Side-chain changes in a minibinder against a YokE-like PH domain

The target was a YokE-like PH domain-containing protein from Poribacteria bacterium.

Target sequence: MAEFEYFPEHIRKTVLEHITPDEKIEMCFIAGSSISFSKDFVIITSKRVMVVDERTMGYLGKLYVNIKENVLIEDIESIKIYKSPINRLFRQASIGLKVDRYEYLINNGSAGEINKAVKLINEIRQKLVKN

Starting binder sequence: DEEIIRNFFKDYPSFQYEVEKLQEKYPIQTIIDVDKEDDEDNYTEESAETDRKFKREFLPILREFLRKLRYYIYLLRNQ

In silico complex, binder last:
């Protein structure tokens, strides 16, 4: 499990710009495919799940921060864990977060981090739900 | 020497594409539905056979990639 302070500065700035001042960062970790050499920075706050990566523009080669997902936890209708054959081989899994007609994905995190993330998201969601 | 460097870069992108093709060939995933509190995924004998087939086809691809990387490193040391 990574500490948010160890994320690159440009990632941290982007995340902080998109959350409210009363939002607390509860967990973060790095996911994404090692075979494509991609890194997805996953941040779970008291209100949302963000997935952020670094991108280069094709021929320009410029580096910029991309927000792949920004999902309010209160909007999550269901949570699923997916394991493909390559996931099983590398002890990884993915999370699907269903919101309305869409499913937002956190792909290829370590099984341990995925399990912790799912438990945390579900705990926060239950606190936010009006029962 | 220059040709060797060029050849390595040519081979490196092919690993990613080979693995992506293999994943498309075996797209079936097992699923755990967190909201149903089901602690067992839908893993079956078909899933196990799929995992074995995937591994059998994946390992040669990985072996070839590692062989090429090792050869590239050898060339760098003996420049």
């Amino acid at each position: 499990m990574a500490e948010f302070e160890y994320f690159p500065e440009h990632i941290r700035k982007t995340v902080l710009e998109h959350i409210t001042p009363d939002e607390k960062i509860e967990m973060c970790f790095i996911a994404g495919s090692s075979i494509s050499f991609s890194k997805d920075f996953v941040i779970i706050t008291s209100k949302r799940v963000m997935v952020v990566d670094e991108r280069t523009m094709g021929y320009l080669g410029k580096l910029y921060v991309n927000i792949k997902e920004n999902v309010l936890i209160e909007d999550i209708e269901s949570i699923k864990i997916y394991k493909s054959p390559i996931n099983r081989l590398f002890r990884q899994a993915s999370i699907g977060l269903k919101v309305d007609r869409y499913e937002y994905l956190i792909n290829n995190g370590s099984a341990g981090e995925i399990n912790k993330a799912v438990k945390l998201i579900n705990e926060i969601r239950q606190k936010l739900v009006k029962n | 020497d220059e040709e060797i460097i060029r050849n390595f870069f040519k081979d490196y992108p092919s690993f990613q594409y080979e693995v992506e093709k293999l994943q498309e060939k075996y797209p079936i995933q097992t699923i755990i539905d967190v909201d149903k509190e089901d602690d067992e995924d839908n893993y079956t004998e078909e899933s196990a056979e799929t995992d074995r087939k995937f591994k059998r086809e994946f390992l040669p691809i990985l072996r070839e990639f590692l062989r090429k990387l090792r050869y590239y490193i050898y060339l760098l040391r003996n420049q």

All structures and effects on binding described here were computed, not measured, and reflect how a structure prediction model judged each interface.

The first variant, carrying D35N, D51K and F58R, was expected to be a much weaker binder than the starting design, which remained the reference. The binder's Asp35 and Asp51 had formed salt bridges with the target's Arg125 and Arg88, while Phe58 in its second helix lay against Leu89 and Phe90. Neutral asparagine and positive lysine lost both bridges, arginine only grazed Leu89, and the binder shifted. Any of these losses could have contributed.

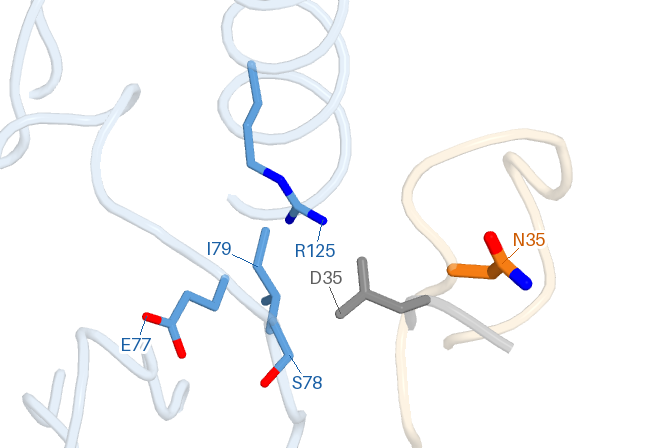
D35N near the target's Glu77, Ser78, Ile79 and Arg125, with the old side chain gray, the new one orange and target residues blue. Each close-up shows one of several predicted models, with close polar atoms joined by dashes; only those that persist from model to model count as bonds in the text.

Combining T30Y, D35L and K55Y was predicted to diminish binding severely. In the reference, the binder's strand residue Thr30 hydrogen-bonded to the target's Lys83 and Arg88, and Lys55 rested on Leu89. The variant could not be placed reliably, so its contacts were unknown, although leucine could not have kept the salt bridge of Asp35.

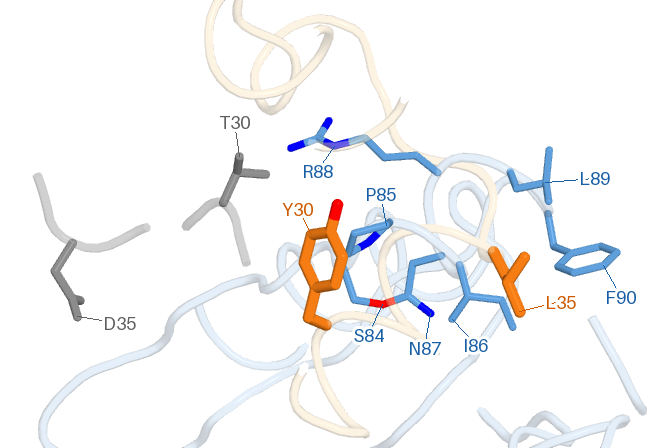
T30Y and D35L, with the variant laid onto the earlier design's pose and target residues Ser84 to Phe90 drawn.

The changes I28N, T30Y and V34L were predicted to be highly damaging. The binder's Ile28 had only brushed the target, whereas Val34, just beyond the strand, nestled against the target's Ile79, Ile81 and Val118. Again no dependable binding arrangement emerged. Tyr30, shared with the previous variant, may have been too bulky, but it was never tested alone.

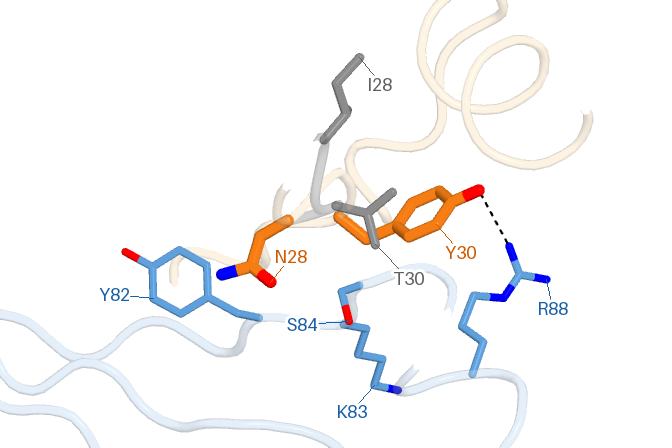
T30Y and I28N near the target's Tyr82, Lys83, Ser84 and Arg88.

A variant with I28M and I31V was superior by the score and became the reference. In the binder's loop, the longer, flexible Met28 reached the target's Tyr82, Ser84 and Leu105. Where Ile31 had lain against Lys80 and Tyr82, Val31 contacted Ile81, Tyr82 and Lys83 and made a backbone hydrogen bond to Ile81. The backbone bond to Lys83 passed from the binder's Thr30 to Gln29, suggesting that the strand had realigned. The gain could not be assigned to either change alone.

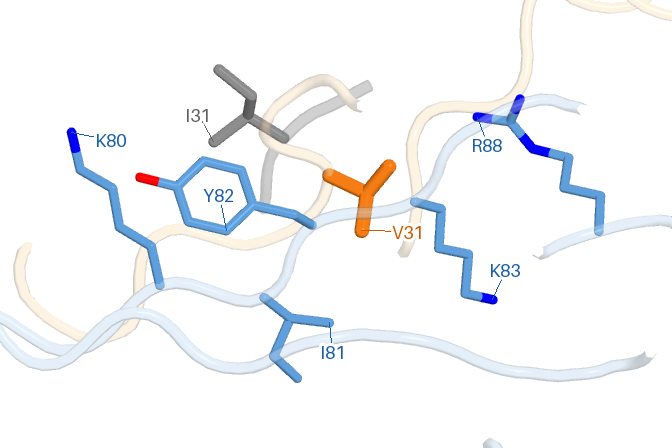
I31V beside the target's Lys80 to Lys83 and Arg88.

Together, I32V and T50A were predicted to be tolerated, without displacing the reference. The binder's Val32 retained isoleucine's backbone bond and side-chain contact with the target's Ile81. Position 50, in the second helix, merely skimmed the target's Pro85 as either threonine or alanine, so little seemed to depend on it.

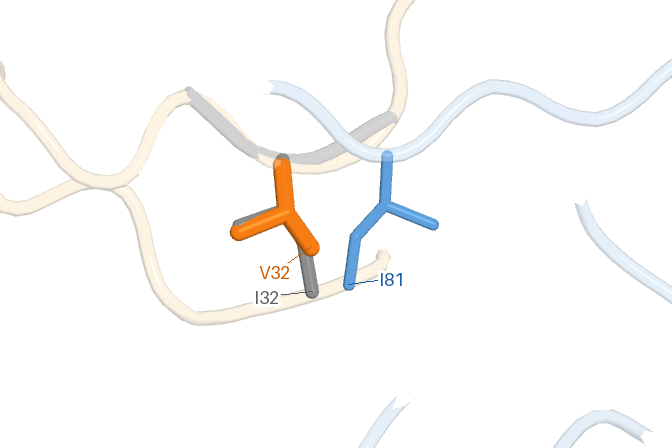
I32V beside the target's Ile81.

With R6F, Q16M and F58L, the design was expected to be a weaker binder. In its first helix, position 6 stayed clear of the target, and Met16 gained contact with the target's Ile35 and Ser36. However, Phe58 had covered the target's Ile35, Ile86, Leu89 and Phe90, and the smaller leucine only just reached the last two. Poorer coverage of this hydrophobic patch was a plausible cause, as were the contacts lost by the binder's Tyr26 and Met28.

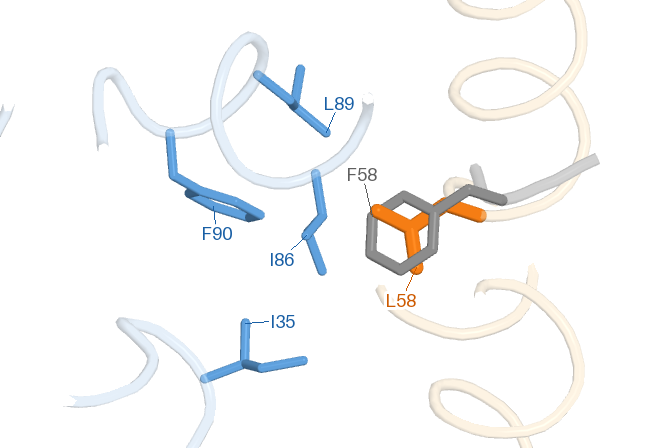
F58L facing the target's Ile35, Ile86, Leu89 and Phe90.

The pair I32L and D35Q was inferior to the reference by the score. The binder's Leu32 preserved the interactions with the target's Ile81. Gln35 still touched Ser78 but lost both the hydrogen bond to the Ile79 backbone and the salt bridge to Arg125, making the loss of aspartate the likelier explanation.

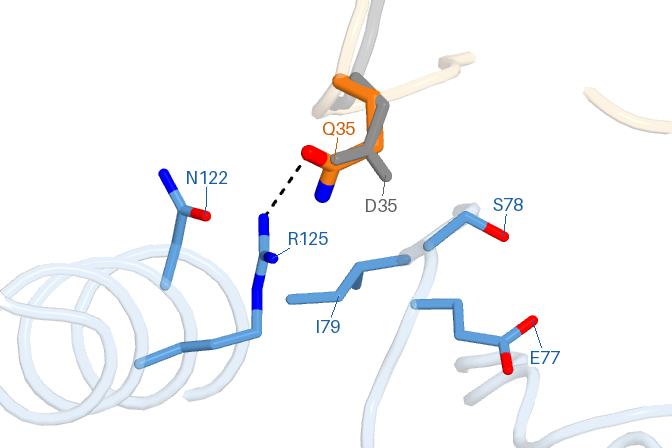
D35Q near the target's Glu77, Ser78, Ile79, Asn122 and Arg125.

Introducing Y26D, F54Y and F58H was predicted to diminish binding sharply, and no reliable complex was obtained. The binder's Tyr26 had rested on the target's Pro85, Phe54 on Pro85 and Ile86, and Phe58 on the adjoining hydrophobic patch. All three replacements were more polar, which probably suited this nonpolar surface poorly.

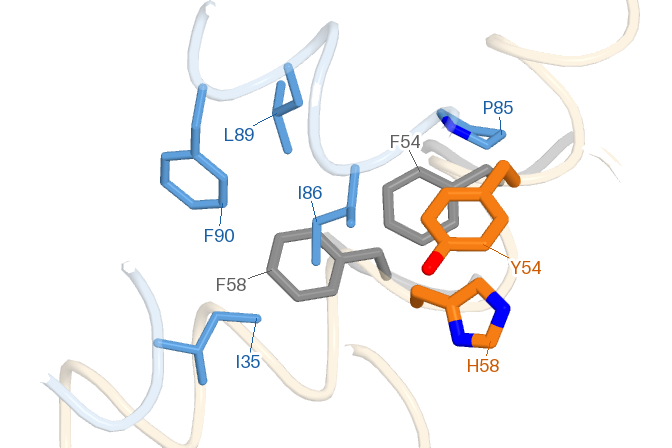
F54Y and F58H facing the target's Ile35, Pro85, Ile86, Leu89 and Phe90.

The changes I5F, F9Y and I32F left predicted binding about level, and the reference stood. In the binder's first helix, Ile5 had contacted the target's Phe37 and Phe9 had grazed Ile35 to Phe37. Neither replacement kept a steady contact, suggesting that these interactions were dispensable. Phe32 maintained the bond and contact with the target's Ile81 despite its larger size.

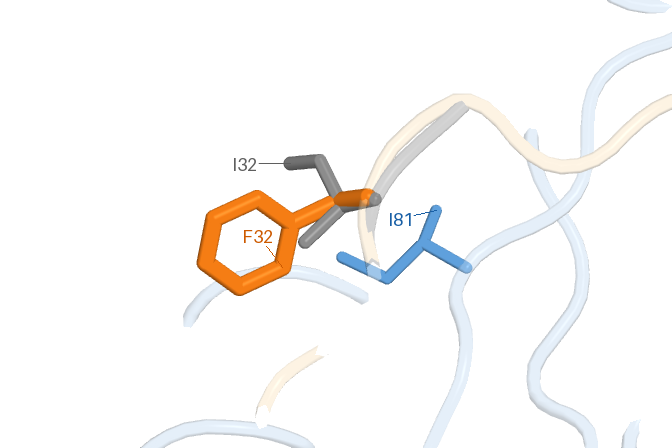
I32F beside the target's Ile81.

The combination of Y12V, T30P and S47M was predicted to be advantageous and was carried forward as the reference. The binder's Val12 met the target's Phe37, where tyrosine had held no steady contact, and Met47 lightly touched Arg88, unlike serine. Pro30 kept threonine's contact with Tyr82 but not with Lys80. Proline cannot donate a backbone hydrogen bond, but position 30 no longer bonded to Lys83, and the rigid ring may have steadied the realigned strand. The individual contributions were not separated.

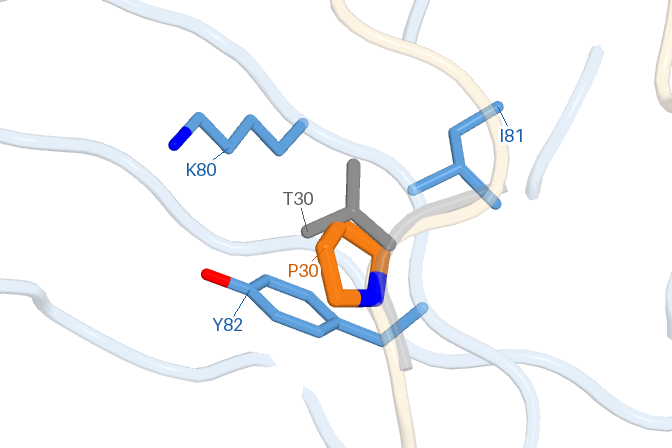
T30P beside the target's Lys80, Ile81 and Tyr82.

Pairing I32V with D38G had no clear predicted effect and was not retained. The binder's Val32 again held the target's Ile81, and loop position 38 had no lasting contact before or after. An added contact between the binder's Val34 and the target's Val118 brought no evident benefit.

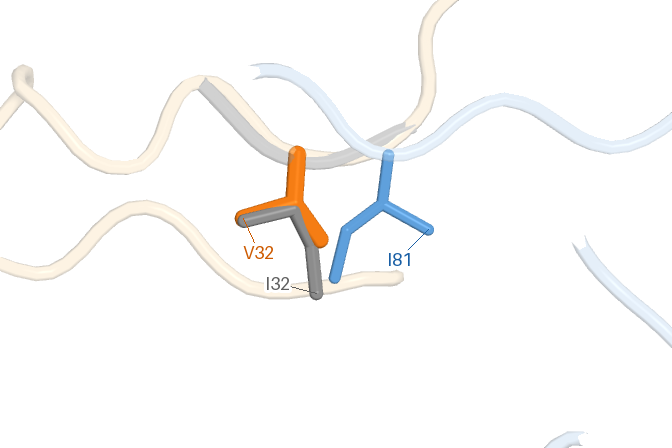
I32V next to the target's Ile81.

F15L and D51M together were predicted to be damaging. In the binder's first helix, Leu15 lost the contact that phenylalanine had made with the target's Ile35. Met51 lay against Pro85 and Leu89 but gave up the salt bridge to Arg88. The binder's Asp41 paired with that arginine instead, apparently without making up for these losses.

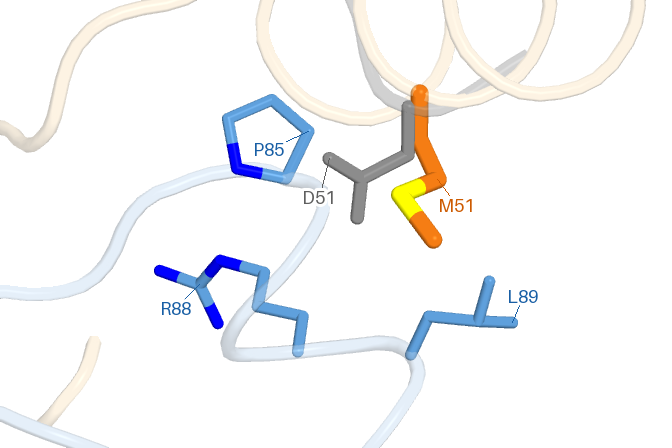
D51M near the target's Pro85, Arg88 and Leu89.

A variant bearing E24K, I32V and D38G was comparable by the score, so the reference was kept. Binder positions 24 and 38 had no steady target partner, which probably explained why a charge could be reversed at one and removed at the other. Val32 bonded to the target's Ile81 as before.

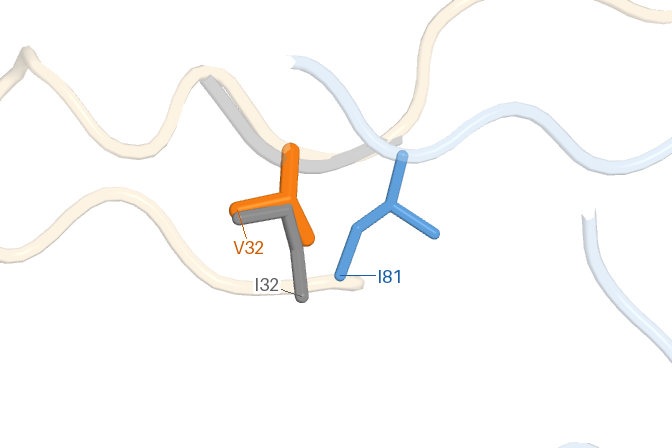
I32V alongside the target's Ile81.

The changes M28I, P30S and V31I were expected to yield a weaker binder. Ile28 lost methionine's reach to the target's Tyr82 and Leu105, and Ile31 gave up the backbone bond to Ile81. Ser30 hydrogen-bonded to Lys83 and Arg88, much as the original threonine had, while the binder's Gln29 lost its bond to Lys83. The strand thus appeared to return to its less favorable starting alignment.

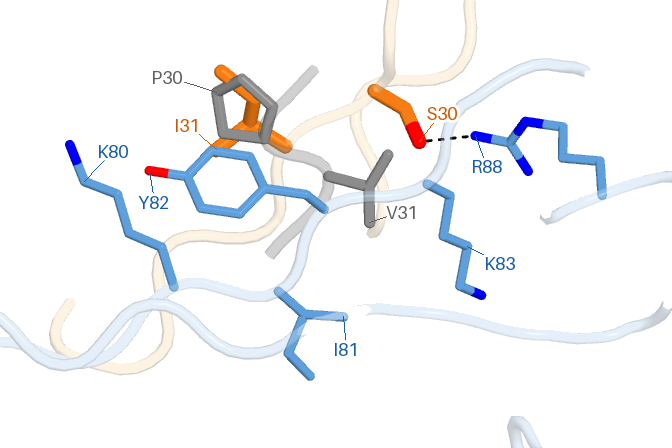
V31I and P30S beside the target's Lys80 to Lys83 and Arg88.

Q16G with D35L was predicted to diminish binding greatly, leaving no trustworthy placement on the target. The binder's Gln16 had hydrogen-bonded to the backbone of the target's Ser36 and contacted Phe37. Glycine removed that side chain and may have loosened the helix, while leucine again lacked the charge needed to pair with the target's Arg125.

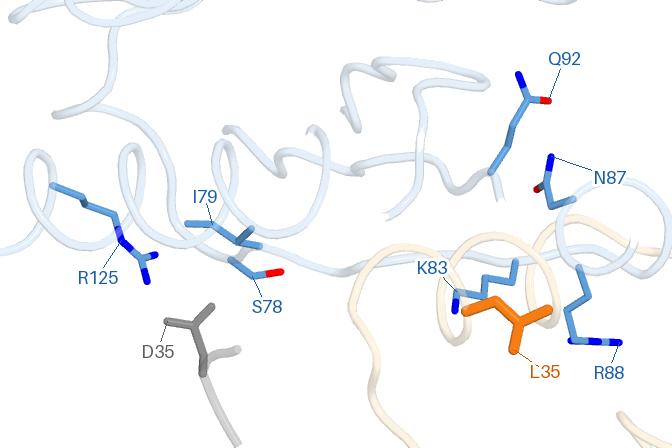
D35L, with the variant laid onto the earlier design's pose and the target's Ser78, Ile79 and Arg125 among the residues drawn.

D1S and I32V were predicted to be tolerated but were not adopted. The binder's first residue made no steady contact as aspartate or serine, and Val32 preserved the interactions with the target's Ile81.

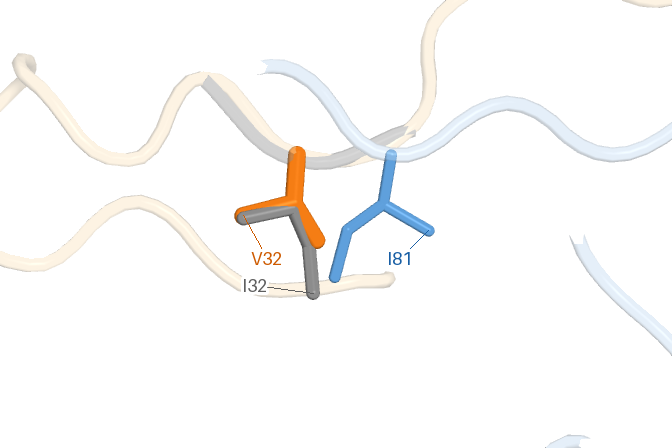
I32V against the target's Ile81.

A variant with P30I and V34M was far inferior by the score. The binder's Ile30 exchanged contact with the target's Tyr82 for Arg88 and bonded to the Lys83 backbone, while Met28 left Tyr82 and Ser84, again resembling the starting alignment. Met34 kept valine's backbone bond to Ile79 and touched Ile81 and Val118 instead of Asn122. The strand shift or crowding by methionine may have contributed, but the contacts did not explain so large a drop.

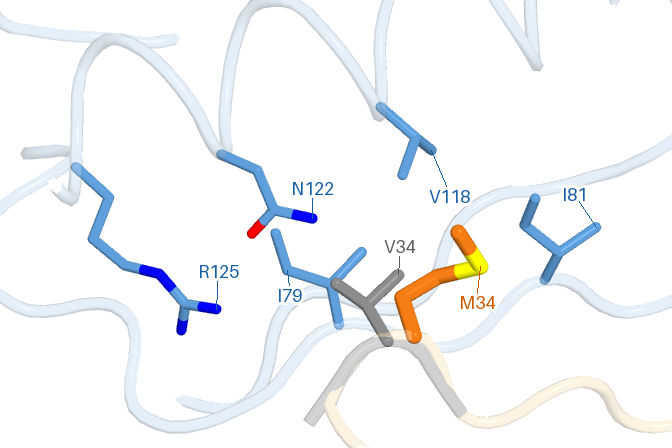
V34M among the target's Ile79, Ile81, Val118, Asn122 and Arg125.

E20K, I32V and T50A made little difference to predicted binding, and the reference stayed. Binder position 20 remained out of contact, Val32 held the target's Ile81, and Ala50 still skimmed Pro85. The binder's Phe58 lost contact with the target's Ile86 at no evident cost.

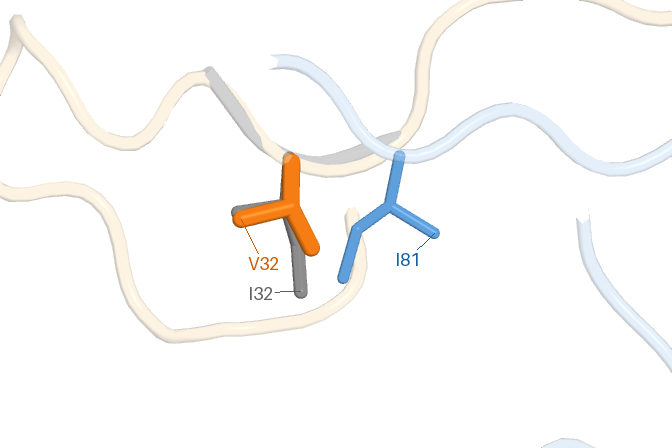
I32V adjoining the target's Ile81.

The best design therefore carried Y12V, I28M, T30P, I31V and S47M. Its interface was modelled with confidence, and it was expected to be a much stronger binder than the starting design.

Final binder sequence: DEEIIRNFFKDVPSFQYEVEKLQEKYPMQPVIDVDKEDDEDNYTEEMAETDRKFKREFLPILREFLRKLRYYIYLLRNQ

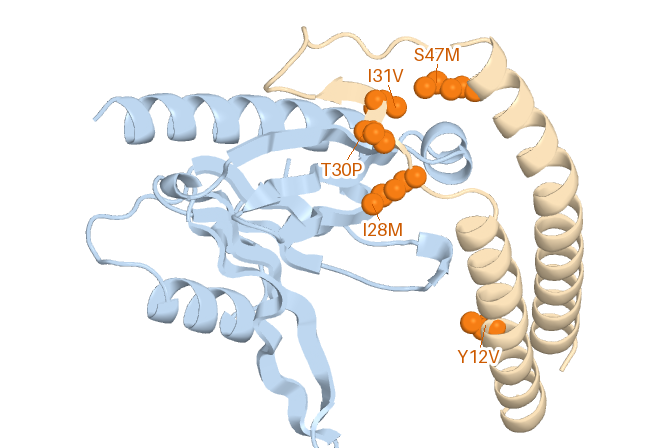
The final complex, with the target pale blue, the binder pale orange and side chains that differ from the start as orange spheres.

The predictions favored a binder strand paired with the target's Ile79 to Lys83 through backbone bonds from Gln29, Val31, Ile32 and Val34. Flexible Met28, rigid Pro30 and compact Val31 accompanied the preferred alignment, whereas position 32 accepted valine or phenylalanine. Acidic side chains were favored at binder positions 35 and 51, opposite the target's Arg125 and Arg88. So were phenylalanines at 15, 54 and 58, covering the target's Ile35, Pro85, Ile86, Leu89 and Phe90, with Val12 and Gln16 meeting Phe37.

The changes to avoid, although each was tested only in combination, were replacing either of these aspartates, making the phenylalanines smaller or more polar, enlarging Val34, and placing tyrosine, isoleucine or serine at position 30.